# Reading the interface between a minibinder and ribosomal protein uL22

Our starting design is an 89-residue minibinder with four helices, modelled against a largely helical face of bacterial uL22, a protein of the large ribosomal subunit.

Target sequence: MEAKASVTNIRITPQKAKLVVDLVRGKNVQDALDLLSFTNKSTSPVLSKLIKSATANATNNFKMDETKLYIKEIWVGPGRTLKRFRPANKGSAHKILKRTCHINIVVSDER

Starting binder: HNNDDDDDDAAKEAFKRRITARTEALLEEMVAADGRIYAQYDGEDSEALLYWLIARIVDTMLANGEISEKDVDPVKIIIVYAIFDFFDQ

Co-folded model of the target and the binder:
């Protein structure tokens, strides 16, 4: 059985989010939360909350055993990109991009 | 009280500080040797740079006996966030 959760429009670049996501992919839920507890910076609290949300869905909605849950799938998708413009020399506009991402997770009790 | 008392909190925090400080020192050496790293970090293709930095720092720490193979996972997450802090300042 599987349970899902997602978070959208997190203000971190997809590239940075992929690094953190890759570190927890495939781990037992508790092992992933323990690993993320080494820092409370940036993406770690968001990802911890996302894992906890998927775990709550698994236990509350599907009656899965929390001790068997592992991160079966987790992936980062592009979110909204904010475009900002600054004047540049010789009449050109300088585009500044501020990226966001979406993070999606699937937890399972079956390996 | 058992709820707030974690016997290895001090050891975990000391480990985190050691890895963070070592990562910062290695990053300073790398950017001093190749200033293009700053531009690559802010570029849209920064993913390859980030994986290379992590691998290089982990390999250096392993080669110098500063960490063991069993520590690699917690070390990697500490390194990732030290990289973010170093370049996003």
């Amino acid at each position: 059985m599987e349970a899902k959760a997602s978070v959208t429009n997190i203000r971190i670049t997809p590239q940075k989010a992929k690094l953190v996501v890759d570190l927890v992919r495939g781990k037992n839920v508790q092992d992933a939360l323990d690993l993320l507890s080494f820092t409370n910076k940036s993406t770690s609290p968001v990802l911890s909350k996302l894992i906890k949300s998927a775990t709550a869905n698994a236990t509350n909605n599907f009656k899965m055993d929390e001790t068997k849950l592992y991160i079966k799938e987790i992936w980062v998708g592009p979110g909204r990109t904010l475009k900002r413009f600054r004047p540049a020399n010789k009449g050109s506009a300088h585009k500044i991009l501020k990226r966001t991402c979406h993070i999606n997770i699937v937890v399972s009790d079956e390996r | 009280h058992n709820n707030d008392d974690d016997d290895d909190d001090a050891a975990k925090e000391a480990f985190k500080r050691r890895i963070t400080a070592r990562t910062e020192a290695l990053l300073e050496e790398m950017v001093a040797a190749d200033g293009r790293i700053y531009a690559q970090y802010d570029g849209e293709d920064s993913e390859a740079l980030l994986y290379w930095l992590i691998a290089r720092i982990v390999d250096t720490m392993l080669a110098n006996g500063e960490i063991s193979e069993k520590d690699v996972d917690p070390v990697k997450i500490i390194i990732v966030y030290a990289i973010f802090d170093f370049f996003d300042q």

All structures and binding effects here are computed predictions, not measurements.

Binder helix 4 supplies most of the interface, lying across target Leu19, Val20, Leu23, Leu35 and Phe38, while its aspartates pair with target Lys16, Lys27 and Lys41. Helix 1 also covers target Phe38, helix 2 reaches target Lys16, and helix 3 runs past target Leu19 and Asp22.

Every substitution is in the binder. Each mutant is compared with the parent sequence, the best design so far, and its substitutions are carried forward only if it improves on that parent.

## Helix 4 and its neighbours

Problem: Take lysine 76 to aspartate and aspartate 85 to tyrosine. The lysine rests on target Leu23, and the aspartate forms a salt bridge with target Lys41. If these were the only differences, would predicted binding remain the same?

Solution: No, it would decrease. The mutant has no reliable bound arrangement to inspect, but losing a salt bridge and putting a short acid beside a leucine are both plausible costs.

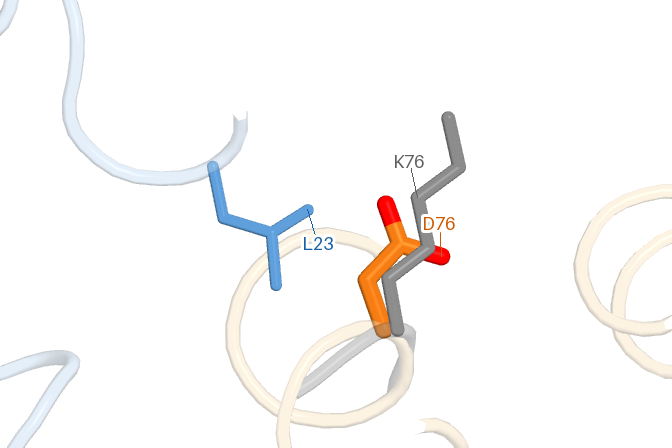
Lysine 76 to aspartate beside target Leu23, with the old side chain gray, the new one orange and the target blue. Each close-up shows one of several predicted models, with close polar atoms joined by dashes; the text goes by what most predictions agree on, which may be fewer bonds.

Problem: Binder Ile77 touches target Leu23 and Leu35, while binder Tyr81 lies against target Val20 and the loop around Lys41, hydrogen bonding to target Thr43 and Ser44. Is binding impaired by isoleucine 77 to methionine with tyrosine 81 to histidine?

Solution: Not at all; it is predicted to be enhanced, and this mutant becomes the parent sequence. Met77 keeps both leucines and adds target Val20 and Leu36, while His81 retains a hydrogen bond to target Ser44. Flexible methionine may fill the hydrophobic surface better, though either substitution could be responsible.

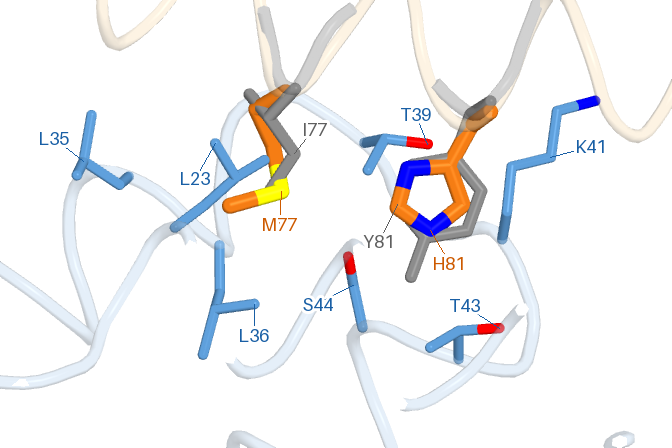
Tyrosine 81 to histidine and isoleucine 77 to methionine, with target Leu23, Leu35, Leu36, Thr39 and Ser44.

Problem: Binder Lys16 leans on target Phe38, and binder Lys70 has no lasting contact. Should we expect lysine 16 to arginine with lysine 70 to arginine to keep, gain or lose binding?

Solution: It is likely to gain binding, and both arginines stay. Arg16 meets target Thr39. Binder Lys12 gains a salt bridge to target Asp34 and binder Phe15 settles against target Phe38, although binder Glu47 loses its bridge to target Lys18. Perhaps helix 1 is better seated overall.

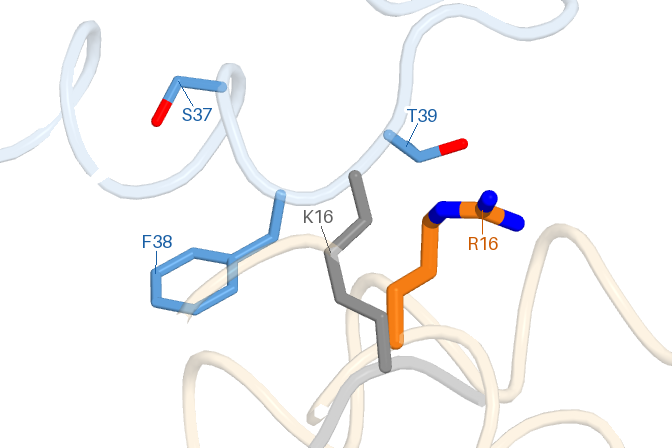
Lysine 16 to arginine near target Ser37, Phe38 and Thr39.

Problem: Binder Asp71 makes no steady contact, while binder Lys76 lies along target Leu23. Will the target be bound less tightly after aspartate 71 to glutamine and lysine 76 to arginine?

Solution: No, about equally tightly in the prediction, so the parent stands. Arg76 still touches target Leu23, suggesting that either long side chain can cover it.

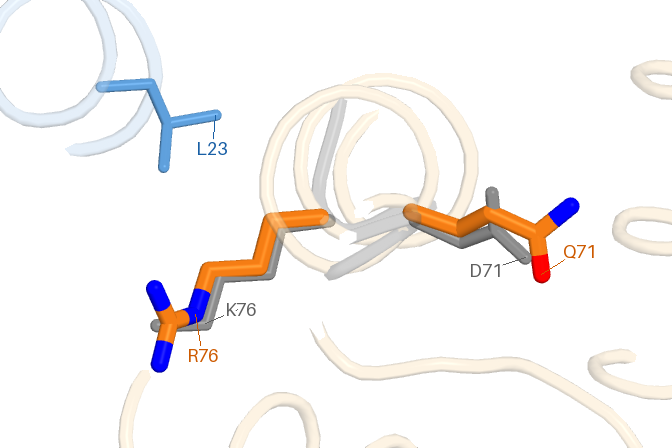
Lysine 76 to arginine and aspartate 71 to glutamine, with target Leu23.

## Rim charges and aromatic rings

Problem: Binder Lys12 pairs with target Asp34, hydrogen bonds to target Ser37 and touches target Phe38. Binder Glu47 only grazes target Gln15 and Lys18. With lysine 12 to arginine and glutamate 47 to alanine, does the mutant hold on as well as before?

Solution: No, it is predicted to hold on less well. Arg12 keeps the same partners, and Ala47 still brushes target Gln15, so the contacts offer no clear explanation.

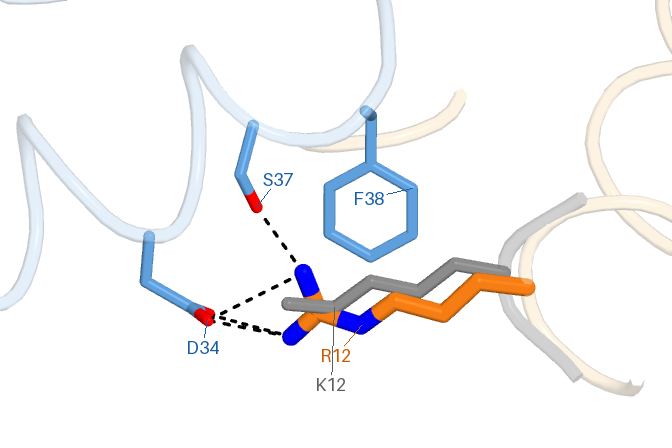
Lysine 12 to arginine beside target Asp34, Ser37 and Phe38.

Problem: Binder Lys12 has those same partners, and binder Asp88 pairs with target Lys16. Is binding lower or higher after lysine 12 to proline and aspartate 88 to tryptophan?

Solution: Far lower, by prediction, and no dependable placement emerges. Proline may disrupt helix 1, and neither newcomer can form a salt bridge.

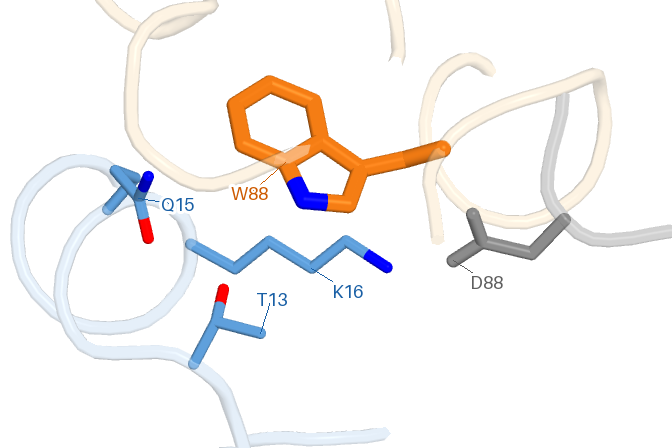
Aspartate 88 to tryptophan, overlaid on the parent's pose, with target Thr13, Gln15 and Lys16.

Problem: Binder Tyr41 hydrogen bonds to target Lys16, and binder Phe84 lies against that lysine. If tyrosine 41 to methionine and phenylalanine 84 to serine were the only differences, would binding remain the same?

Solution: No, computed binding would decrease. Met41 makes no lasting contact. Ser84 hydrogen bonds to target Lys16, but binder Asp88 loses its salt bridge and binder His81 leaves target Val20. One small polar group probably cannot replace what the rings provide.

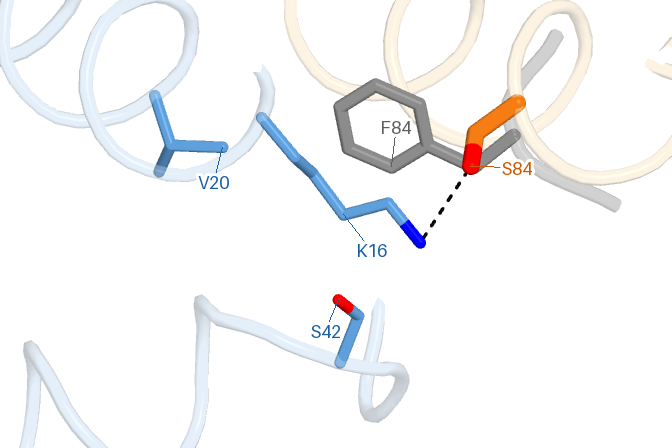
Phenylalanine 84 to serine near target Lys16, Val20 and Ser42.

Problem: Binder Phe15 rests on target Phe38, while binder His81 meets target Val20 and the loop, hydrogen bonding to the backbone of target Lys41. Is binding impaired by phenylalanine 15 to glutamine with histidine 81 to tyrosine?

Solution: Yes, it is predicted to be impaired. Tyr81 hydrogen bonds to target Thr43 and Ser44, but Gln15 scarcely reaches target Phe38. Binder Met77 also loses target Val20, and binder Arg16 approaches the like charge of target Lys41. Poorer hydrophobic coverage may outweigh the new hydrogen bonds.

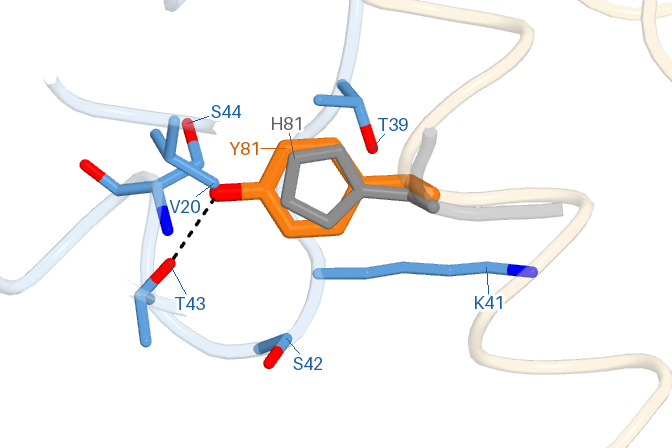
Histidine 81 to tyrosine among target Val20, Thr39 and Lys41 through Ser44.

## Around target Leu19 and Leu23

Problem: Binder Leu50 and Tyr51 both touch target Leu19, and the tyrosine hydrogen bonds to target Asp22. Can you tell me whether leucine 50 to valine with tyrosine 51 to arginine is expected to keep, gain or lose binding?

Solution: It is likely to gain binding, giving us a new parent sequence. Both residues still touch target Leu19, and Arg51 forms a salt bridge with target Asp22. Binder Val80 and Phe84 also gain target Leu23 and Val20, respectively. The charge pair is an attractive explanation, though the smaller valine might let helix 4 settle closer.

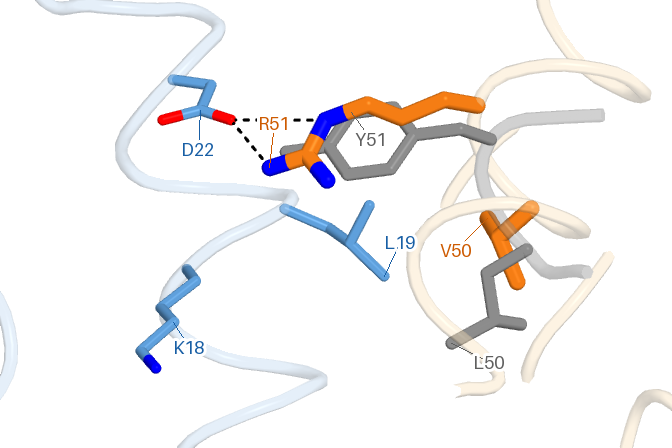
Tyrosine 51 to arginine and leucine 50 to valine, with target Lys18, Leu19 and Asp22.

Problem: Binder Arg16 now only skims target Phe38 and Thr39, while binder Phe84 covers target Lys16, Leu19 and Val20. Will the target be bound less tightly after arginine 16 to glycine and phenylalanine 84 to leucine?

Solution: Yes, less tightly, as modelled. Leu84 retains only target Lys16. Binder Val80 picks up target Leu19, but binder Glu47 and Met77 lose target Gln15 and Thr39, respectively. Leucine seems to cover too little, and glycine may loosen helix 1.

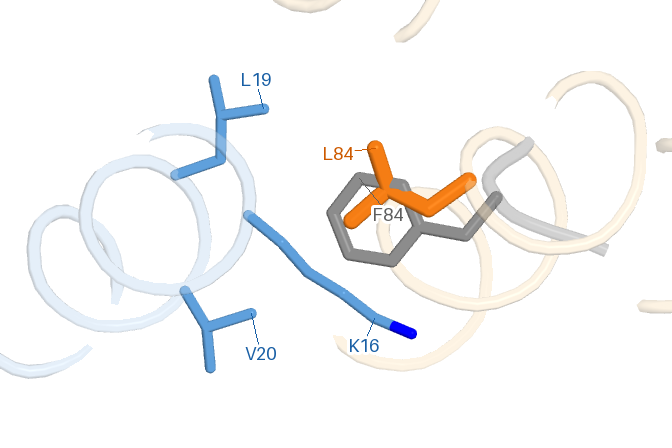
Phenylalanine 84 to leucine beside target Lys16, Leu19 and Val20.

Problem: Binder Pro74 nestles against target Leu35 and Phe38, and binder Val80 against target Leu23. With proline 74 to leucine and valine 80 to phenylalanine, does the mutant hold on as well as before?

Solution: No, it is predicted to hold on far less well, with no trustworthy bound structure. Both replacements are larger, so crowding is a reasonable guess.

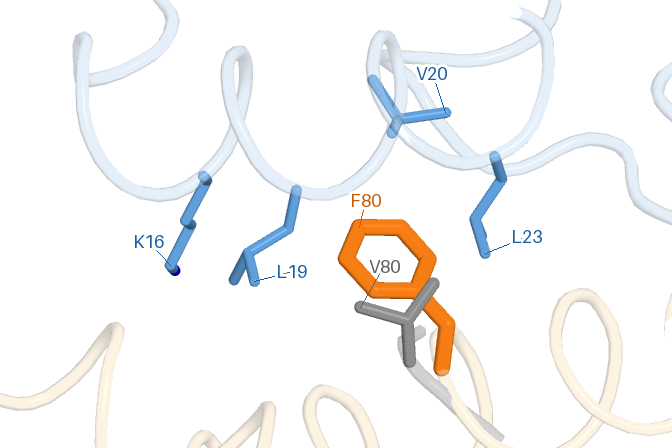
Valine 80 to phenylalanine with target Lys16, Leu19, Val20 and Leu23.

## The contact face and its surroundings

Problem: Neither binder Gly35 nor binder Val75 steadily touches the target. Is binding lower or higher after glycine 35 to proline and valine 75 to alanine?

Solution: Higher, by prediction, and both join the parent sequence. Neither new residue makes a lasting contact, so the interface does not explain the gain. An effect on the binder's own fold is possible.

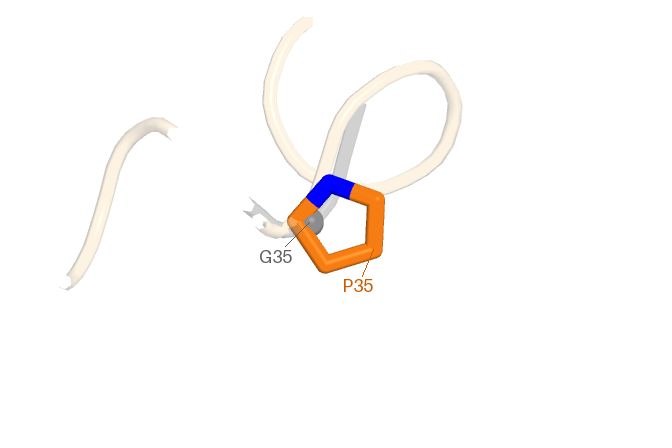
Glycine 35 to proline, with no target residue near enough to draw.

Problem: Binder Asp6 has no regular target partner, and binder Val80 meets target Leu23. If aspartate 6 to leucine and valine 80 to leucine were the only differences, would binding remain the same?

Solution: Yes, predicted binding would stay about the same, and we keep the parent. Leu6 finds no partner, while Leu80 adds target Leu19 and Val20. Extra contacts need not make a better design.

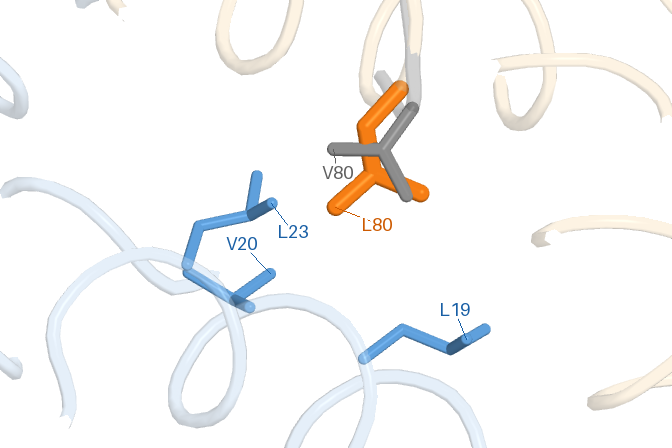
Valine 80 to leucine beside target Leu19, Val20 and Leu23.

Problem: In the current parent, binder Ala25 in helix 1 and binder Glu44 in a loop both lack steady target contacts. Is binding impaired by alanine 25 to glutamate with glutamate 44 to proline?

Solution: No, it is predicted to be preserved, and the parent is unchanged. Neither replacement engages the target, which probably accounts for the tolerance.

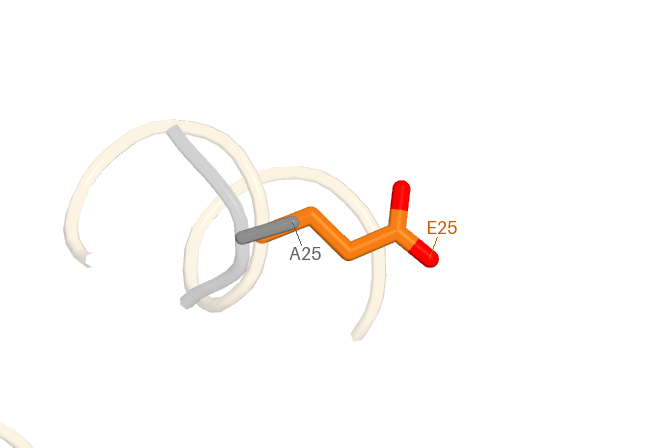
Alanine 25 to glutamate, with no target residue near enough to draw.

## Binder positions 47, 81 and 84

Problem: Binder Glu47 touches target Gln15, and binder Phe84 spans target Lys16, Leu19 and Val20. Would you expect glutamate 47 to arginine with phenylalanine 84 to glutamine to keep, gain or lose binding?

Solution: It is expected to lose a great deal. Arg47 pairs with target Asp22 but sits near the positive target Arg25, while binder Arg51 loses both target Asp22 and Leu19. Gln84 hydrogen bonds to the backbone of target Lys16 but misses target Val20. The binder's two arginines may compete for one acid, compounding the loss of the ring.

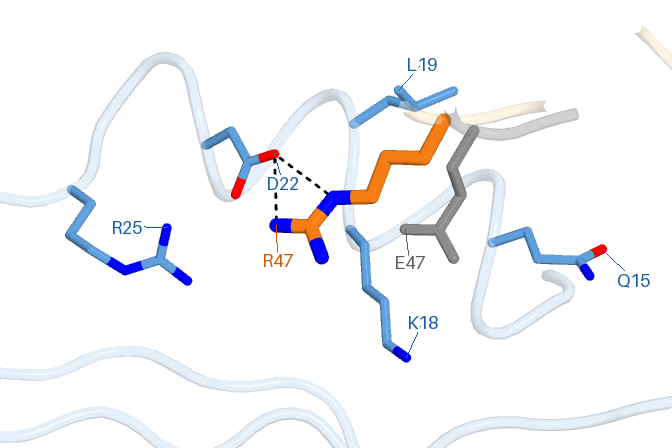
Glutamate 47 to arginine among target Gln15, Lys18, Leu19, Asp22 and Arg25.

Problem: Binder His81 touches target Val20, Thr39 and Lys41 and now hydrogen bonds to target Thr43; binder Phe84 sits as before. Will the target be bound less tightly after histidine 81 to tyrosine and phenylalanine 84 to tryptophan?

Solution: Yes, less tightly in the prediction. Trp84 keeps the same partners, while Tyr81 hydrogen bonds to target Lys41 and Ser44 but leaves target Val20. Binder Val80 shifts from target Leu23 to Leu19, suggesting that the larger rings displace helix 4.

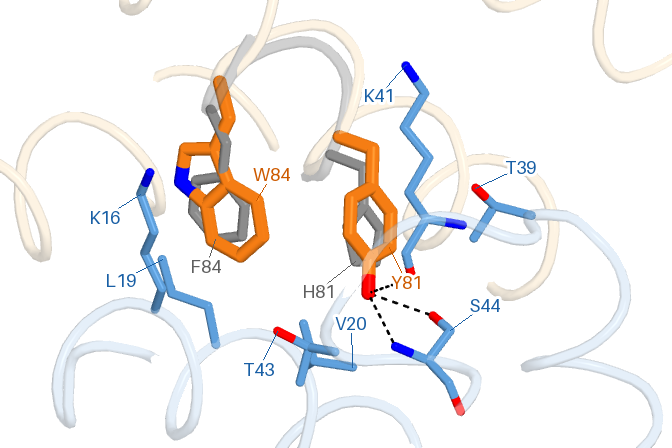
Histidine 81 to tyrosine and phenylalanine 84 to tryptophan, with target Lys16, Leu19, Val20, Lys41, Thr43 and Ser44.

Problem: Binder Glu47 rests on target Gln15, and binder His81 sits between target Val20 and the loop. With glutamate 47 to isoleucine and histidine 81 to serine, does the mutant hold on as well as before?

Solution: No, its predicted hold is far weaker. Ile47 adds target Lys18 and Leu19, but Ser81 hardly reaches target Thr39 and Lys41. Binder Arg51, Val80 and Phe84 lose target Leu19, Leu23 and Val20, respectively. Serine probably leaves a gap, and isoleucine may intrude on its neighbours.

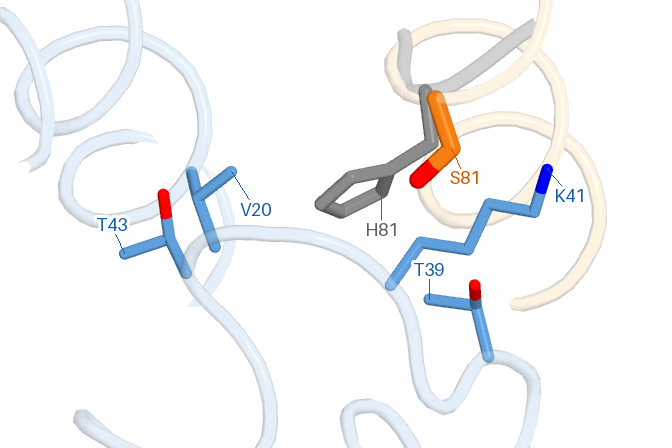
Histidine 81 to serine near target Val20, Thr39, Lys41 and Thr43.

## The whole interface

The best design, predicted to bind far better than the start, carries the new residues Arg16, Pro35, Val50, Arg51, Arg70, Ala75, Met77 and His81.

Final binder: HNNDDDDDDAAKEAFRRRITARTEALLEEMVAADPRIYAQYDGEDSEALVRWLIARIVDTMLANGEISERDVDPAKMIIVHAIFDFFDQ

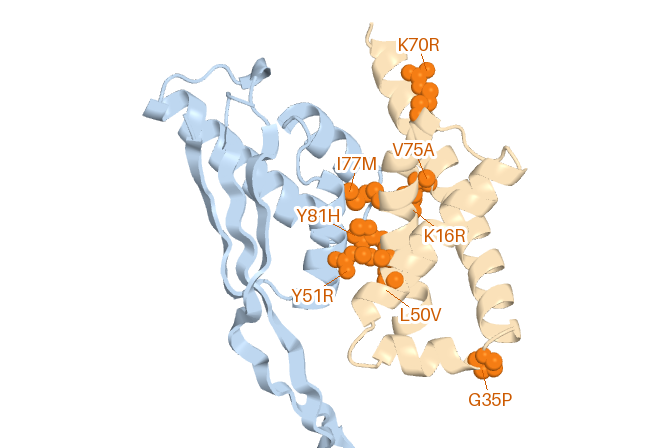
The final complex, with the target pale blue, the binder pale orange and side chains that differ from the start as orange spheres.

What, then, does uL22 want? Because substitutions come in pairs, preferences at single positions remain inferences. The predictions favor closely fitted side chains over the target's hydrophobic patch: binder Phe15, Pro74 and Ile78 around target Phe38, flexible methionine at 77, modest aliphatic residues at 50 and 80, and phenylalanine at 84. At binder position 81 they favor histidine, a compact ring that both fills space and hydrogen bonds.

Around that centre, they favor complementary charges: binder Lys12 and Arg51 opposite target Asp34 and Asp22, and binder Asp73, Asp85 and Asp88 opposite target Lys27, Lys41 and Lys16. A long lysine or arginine suits binder position 76.

The predictions argue against removing those charge pairs, enlarging binder positions 74 and 80 together, shrinking or enlarging the rings at 81 and 84, adding a competing arginine at 47, or placing proline or glycine in the contacting stretch of helix 1.